Interviewer: A histidine sits on a helix of our target, a GNAT family N-acetyl transferase from Ligilactobacillus acidipiscis, flanked by polar and hydrophobic side chains. A 65-residue minibinder is modelled against it.

The target sequence is MPKIVIRSVRQEDLPSLWDIDTKVMTINEDPNRVFPADYDEFVHRLLKVSTLVAVAPQGKILGFLDYSYVLPIEMHGKQWNFEVAVDQAAQGLGVGKKLLQHLLVNAQAEKIVKISLRVLGTNPNAIGFYEHFGFQQEGHYKKEFFLNGRWVDDYQYALYYPYLNE

The starting binder is SLTLEELREMMEDVIAKLDSGEITEAEFIQQIKDIQTIVDTEAASEEDPDALLALMLELLGKHNQ

Here is the predicted structure of the unmutated complex.
């Protein structure tokens, strides 16, 4: 059984995160991205967020999670949004679950009351994962993106901790 | 190797240090991150790592109430 370790990102991780991001975050997974993909834009985006990495015992990066405050204003400041990318070769190892569990501990420690993400309607596996984890659908954006000749919906999912609702 | 009982003691200690003012909130947050890495690397073979992280969530959640 591989012993997966979650830790904060390091500068030397960036090329590995880029490789995963370009393979996993395609137009069908994240249509907000600028294409063709650009490494310097990726690095600049990561400088604006917090990032957790999942590492195998031999040092291979298996996936990552980035998160940040939804808005940089005091009245909104107890909410994070996040994104998860897991290497296809690491599917089925519980990498996404472990990244999310670490995010939740960080959220509890910082008294965050809500964490949220967007999921495309064309990604039923992600929807199923987050619903099983206890996330609730908070928004439904009909015909949000035009992809592959069809309009697709986008959804907002959120988790609200009772221990964080003060 | 880290057991549930040892993790509880670590968490209760760091929470007590925050509550007494011995450490700052920033130091507390960093120590919680460090404990999570210890859970990942040091969990006793008989312990479920998921259960160890769940204990951290429980203790932090109770403290926040």

How do they meet?

Designer: That histidine is H102. The binder's second and third helices cover the target helix from K97 to E110, and the second also reaches the target strand at V5 and I6. All structures and outcomes here come from computation, not experiment. Each mutant is compared with the current lead, initially the starting binder.

Interviewer: Is the prediction a gain, a loss or no change from I32H, K33L and Q36V?

Designer: A large predicted loss. In the lead, these second-helix residues follow the target helix: I32 against A109, K33 against N106, and Q36 hydrogen-bonded to H102 and N106. The mutant has no reliable placement, so I cannot single out a cause.

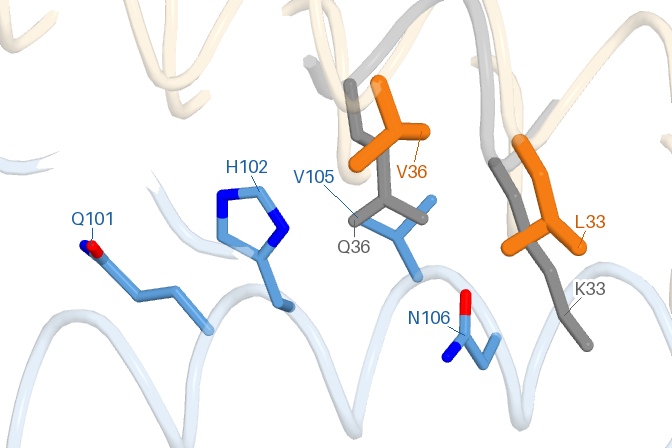
Q36V and K33L overlaid on the lead's pose near target H102, V105 and N106, with old side chains gray, new ones orange and target residues blue. Only one of the repeated predictions is pictured each time, with dashes for its possible hydrogen bonds; the description keeps to bonds found in a majority of the models.

Interviewer: Is the mutant with D50Q and L57H predicted to be the better binder?

Designer: No, predicted comparable, so the lead stays. On the third helix, Q50 gives up a salt bridge to target K97. H57 keeps leucine's packing on target L104, V105 and Q108 and adds side-chain hydrogen bonds to Q108 and Y161, while binder M56 loses V105. Gains and losses may cancel.

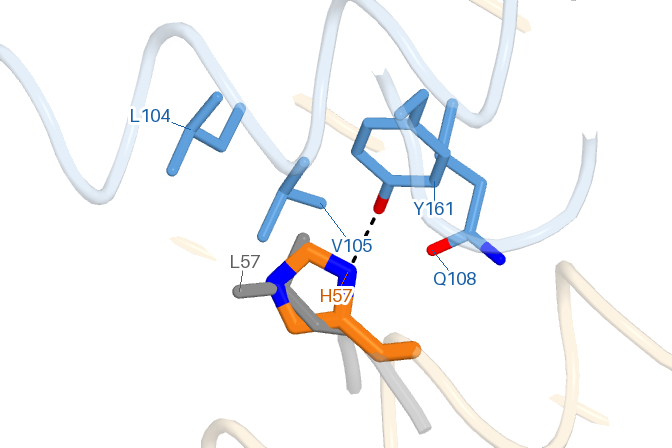
L57H beside target L104, V105, Q108 and Y161.

Interviewer: How would you tag D40E with Q65E: better, worse or tie?

Designer: Predicted far worse, with no trustworthy bound structure. The binder's terminal Q65 has no steady contact, but D40 forms a salt bridge with target K98 and hydrogen bonds to H102 and the I6 backbone. Glutamate keeps the charge but may be too long for that arrangement.

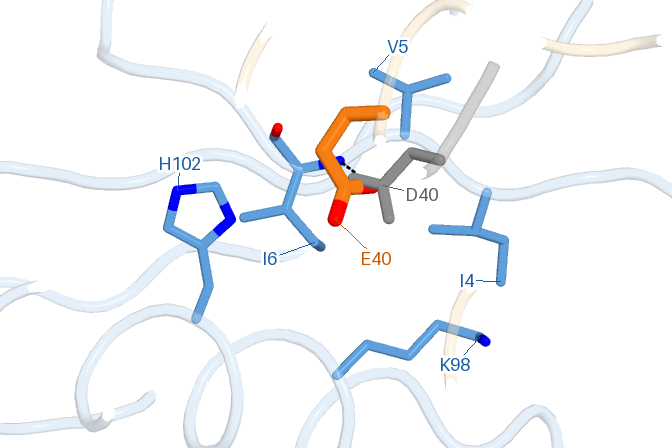
D40E among target V5, I6, K98 and H102.

Interviewer: Are I29H and G61A expected to hurt or help binding?

Designer: They are expected to help, and both enter the current lead. On the second helix, H29 rests against target A109 as well as E110, which isoleucine already reached. A61 only grazes the target, though alanine generally steadies a helix better than glycine. Binder L57 also gains packing on Y163, and N64 a hydrogen bond to Y161. Neither substitution earns the credit alone.

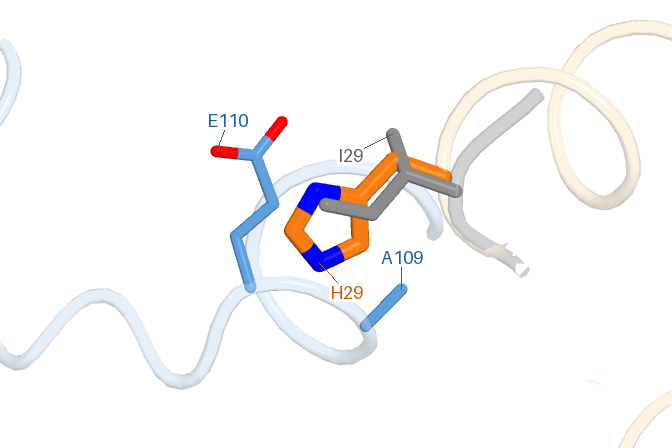
I29H next to target A109 and E110.

Interviewer: Would you keep or drop L7V, T41E and L57F?

Designer: Drop them; predicted binding suffers badly, and the complex is uncertain. L7, on the first helix, has no lasting target contact, while T41 lies against target V5. L57 nestles among target L104, V105, Q108 and Y163, where phenylalanine may be too bulky, though the other substitutions could contribute.

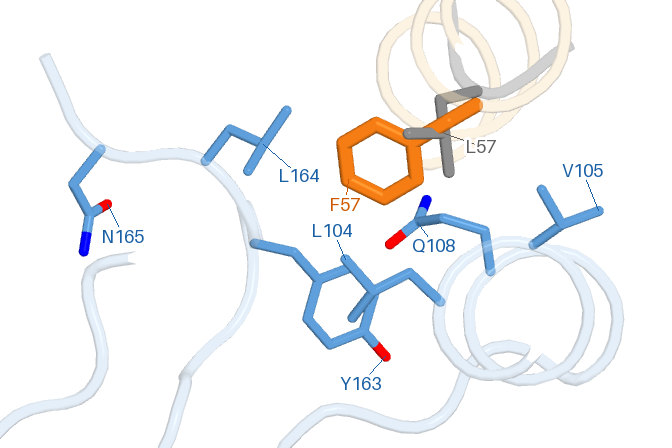
L57F with target L104, V105, Q108 and Y163.

Interviewer: Is the interaction likely to be reinforced by Q36M and D40N?

Designer: No, likely undermined severely, with no convincing docking. Both original side chains hydrogen-bond to target H102. Methionine cannot take over glutamine's polar role, and asparagine keeps aspartate's size but lacks the charge that pairs with target K98.

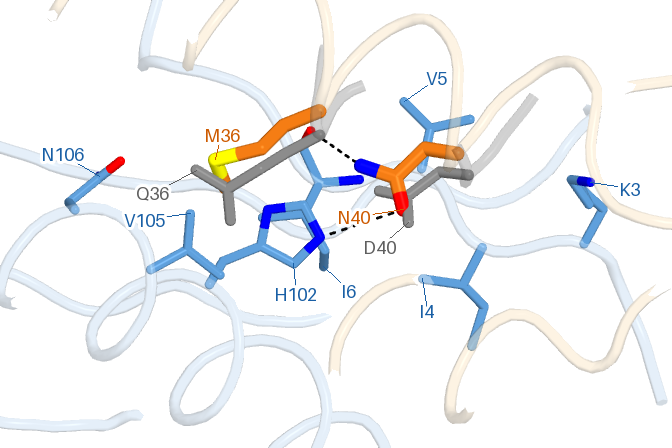
D40N and Q36M near target I6, H102, V105 and N106.

Interviewer: What do D40I, L57M and A61Y bring: gain, loss or no change?

Designer: A large predicted loss, without a dependable pose. Isoleucine can make none of D40's polar side-chain contacts, which seems the likeliest problem. Methionine also replaces a well-packed leucine, and tyrosine adds bulk where alanine just brushes target Q108 and L164.

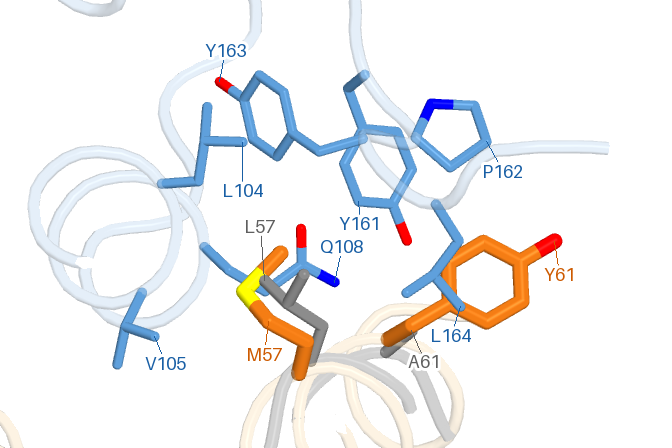
L57M and A61Y near target L104, V105, Q108 and L164.

Interviewer: Do F28Y, L60F and A61P make a better predicted binder?

Designer: No, a far worse one, whose position is unresolved. F28 skims target A109, and L60 sits against Q108 and A109. Both grow larger, while proline at 61 removes a backbone hydrogen-bond donor and may distort the third helix.

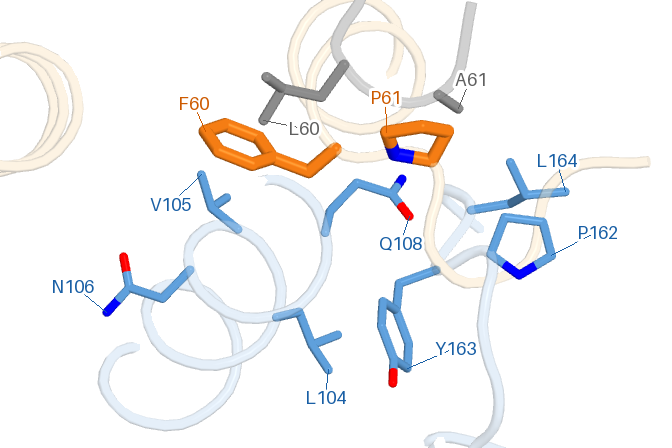
L60F and A61P overlaid on the lead's pose near target V105, Q108 and L164.

Interviewer: Better, worse or tie for T37R, D50P and M56Q?

Designer: Much worse in the prediction, which finds no settled complex. In the lead, T37 hydrogen-bonds to the target's I6 backbone, D50 engages K97 and Q101, and M56 covers V105. Arginine is much longer than threonine, proline has no charge, and glutamine is less hydrophobic than methionine. Any could matter.

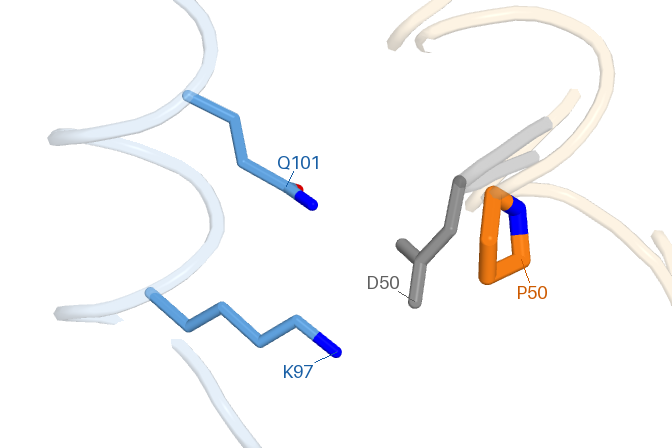
D50P overlaid on the lead's pose beside target K97 and Q101.

Interviewer: Should P49A, L53F and A61R help or hurt?

Designer: They help predicted binding, and this becomes the current lead. On the third helix, F53 extends leucine's contact with target Q101 across H102 and V105, plausibly through its broader ring. A49 has no steady contact, and R61 only skims target Q108 and E166. Binder A43 gains a backbone hydrogen bond to K3, while T41 and L57 lose some contacts, so the credit stays with the combination.

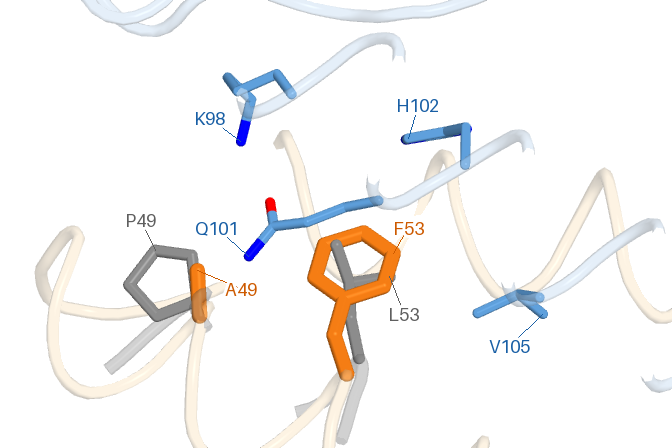
L53F and P49A with target K98, Q101, H102 and V105.

Interviewer: Keep or drop D40Y, A43V and E46A?

Designer: Drop them; modelled binding suffers greatly, and no placement is credible. Tyrosine puts a large neutral ring where aspartate links target I6, K98 and H102. That seems more disruptive than altering A43, a loop residue bonding through its backbone, or E46, which hardly reaches K98.

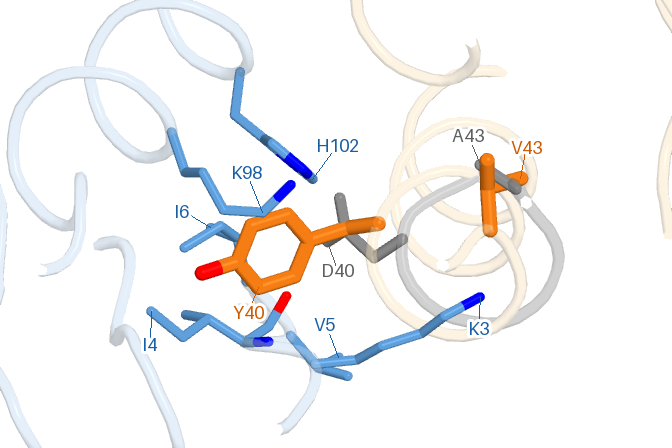
D40Y and A43V overlaid on the lead's pose near target K3, I6, K98 and H102.

Interviewer: Are H29I, T41E and R61G likely to reinforce the interaction?

Designer: No, they likely leave it about as is, and the lead stays. I29 keeps target E110 but loses A109, which binder F28 picks up. E41 retains threonine's backbone hydrogen bond to target K3, and G61 gives up little contact. Glutamate is tolerated here, so the earlier T41E mutant more probably suffered from L7V or L57F.

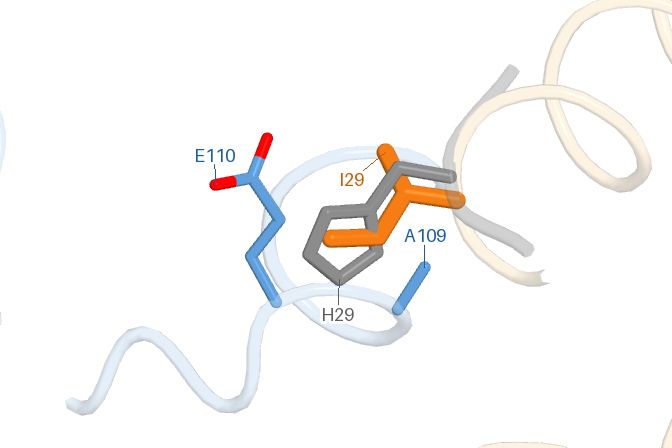
H29I beside target A109 and E110.

Interviewer: Gain, loss or no change with F28H, Q36F and L57F?

Designer: A large computed loss, with the binding mode in doubt. Histidine makes position 28 more polar, and phenylalanine removes Q36's hydrogen bonds to target H102 and N106. L57F again accompanies a steep decline, consistent with crowding near target L104 and V105, but it is not isolated.

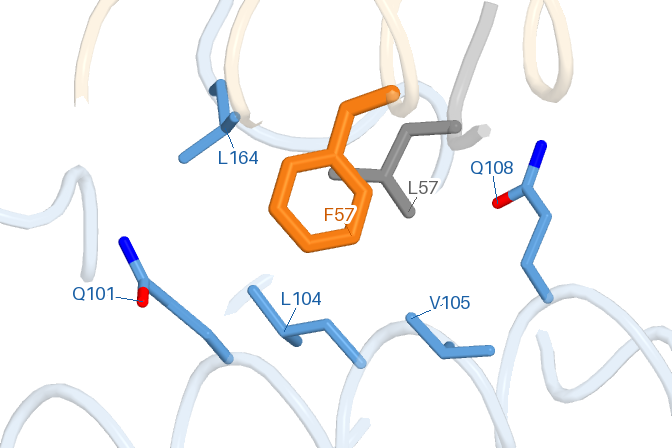
L57F against target L104, V105 and Q108.

Interviewer: Is the mutant with F53M and L60V predicted to bind better?

Designer: No, predicted comparable, leaving the lead unchanged. M53 still covers target Q101 and H102 but loses V105, and the smaller V60 retains Q108 and A109. Binder F28 and T41 gain packing on A109 and V5, respectively. Both substituted positions appear to accept some hydrophobic variation.

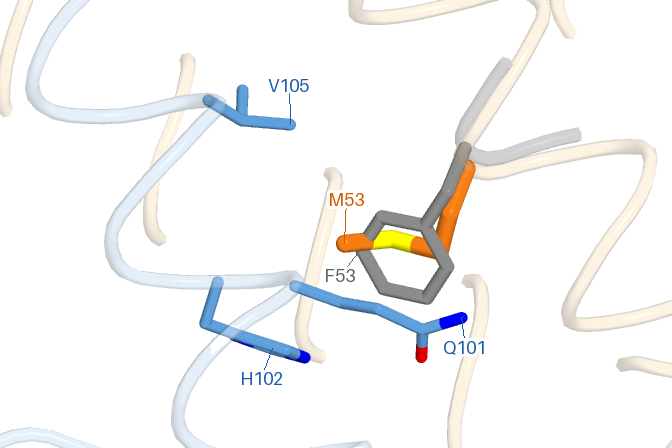
F53M with target Q101, H102 and V105.

Interviewer: Which tag fits Q36A, T41M and F53L: better, worse or tie?

Designer: Predicted better, and all three pass into the current lead. M41 keeps the backbone hydrogen bond to target K3 and adds hydrophobic packing on V5. Yet A36 loses glutamine's hydrogen bonds, L53 retreats to target Q101, and binder A43 loses its bond to K3. The contacts do not readily explain the gain, but Q36's hydrogen bonds are evidently dispensable here.

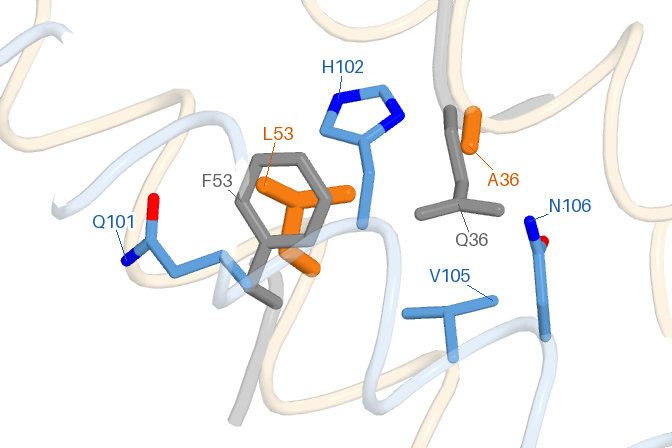
F53L and Q36A near target Q101, H102, V105 and N106.

Interviewer: Do D40E and E46N hurt or help?

Designer: They hurt predicted binding greatly. E40 keeps the salt bridge to target K98 but loses the hydrogen bonds to H102 and the I6 backbone. Binder T37 also loses I6, M41 loses V5, and D50 switches from K97 to K98. N46 makes new hydrogen bonds to the target backbone at P2 and I4, apparently without compensating. Charge alone seems insufficient at position 40.

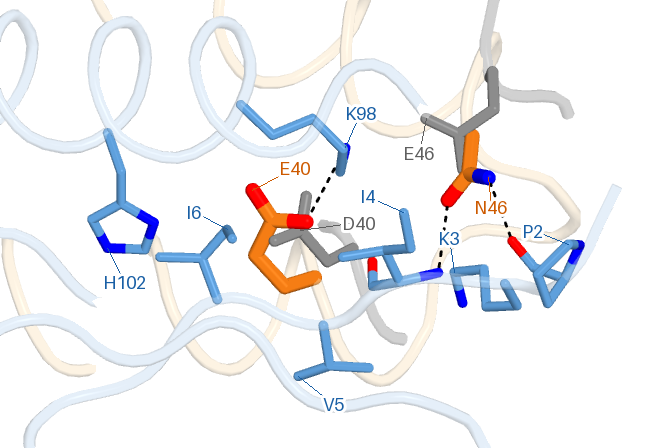
D40E and E46N near target P2, I4, I6, K98 and H102.

Interviewer: Would you keep D40N, L57D and N64T?

Designer: Drop them; expected binding falls sharply, with no firm pose. N40 lacks the charge for target K98, while D57 puts a charge against hydrophobic L104 and V105. Threonine may also miss the hydrogen bond that N64 makes to the target's Q108 backbone.

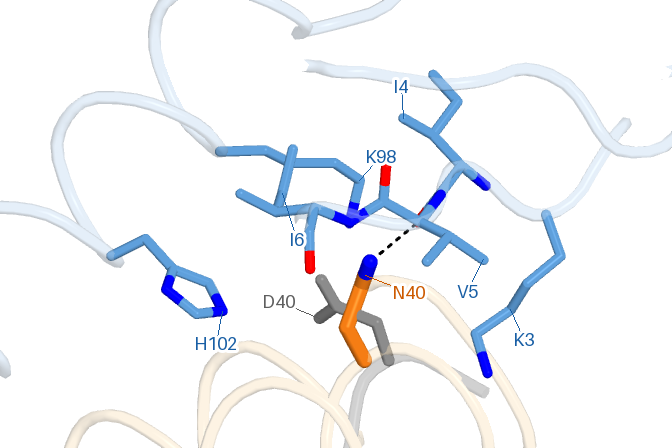
D40N among target V5, I6, K98 and H102.

Interviewer: Is the interaction likely to be reinforced by A36V, E46R and R61N?

Designer: No, likely undermined heavily, and the model cannot place the binder reliably. A36 only brushes target H102, E46 has no steady partner, and R61 rests on Q108, so lost contacts explain little. Branched valine may fit poorly at 36, or arginine at 46 may repel target K3 and K98.

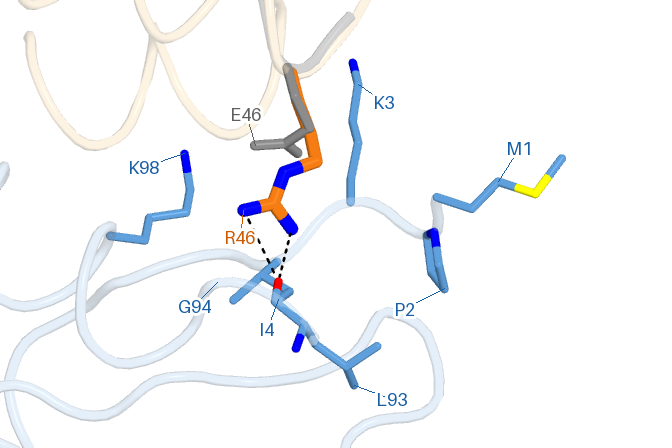
E46R near target K3 and K98.

Interviewer: Which design comes out best overall?

Designer: The current lead, carrying I29H, Q36A, T41M, P49A and G61R, with leucine restored at 53. It is predicted to bind far better than the start, with a confidently modelled interface.

Its sequence is SLTLEELREMMEDVIAKLDSGEITEAEFHQQIKDIATIVDMEAASEEDADALLALMLELLRKHNQ

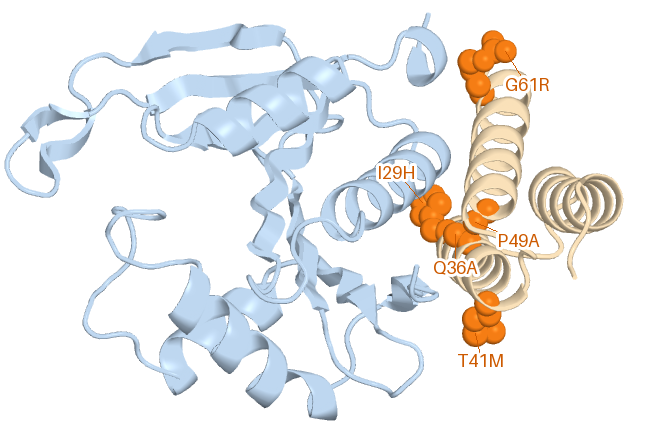
The final complex, with the target pale blue, the binder pale orange and side chains that differ from the start as orange spheres.

Interviewer: What does this target want from a binder?

Designer: The predictions favor aspartate at binder position 40, with the charge and reach to join target K98, H102 and the I6 backbone. Every mutant replacing it fares far worse, although each carries other substitutions. Nearby, they favor T37 bonding to that backbone and M41 covering V5.

Along the target helix, they favor hydrophobic side chains at binder positions 32, 53, 56, 57 and 60, spanning Q101 to A109. Polar residues border these: D50 meets K97 and Q101, K33 meets N106, H29 meets E110, and R61 and N64 meet Q108. Positions 29, 41, 53 and 61 allow some variety, and 36 can be as small as alanine.

They argue against replacing D40, putting phenylalanine or aspartate at 57, using valine or bulky hydrophobic residues at 36, and adding proline to the third helix, though all these cautions rest on combined substitutions.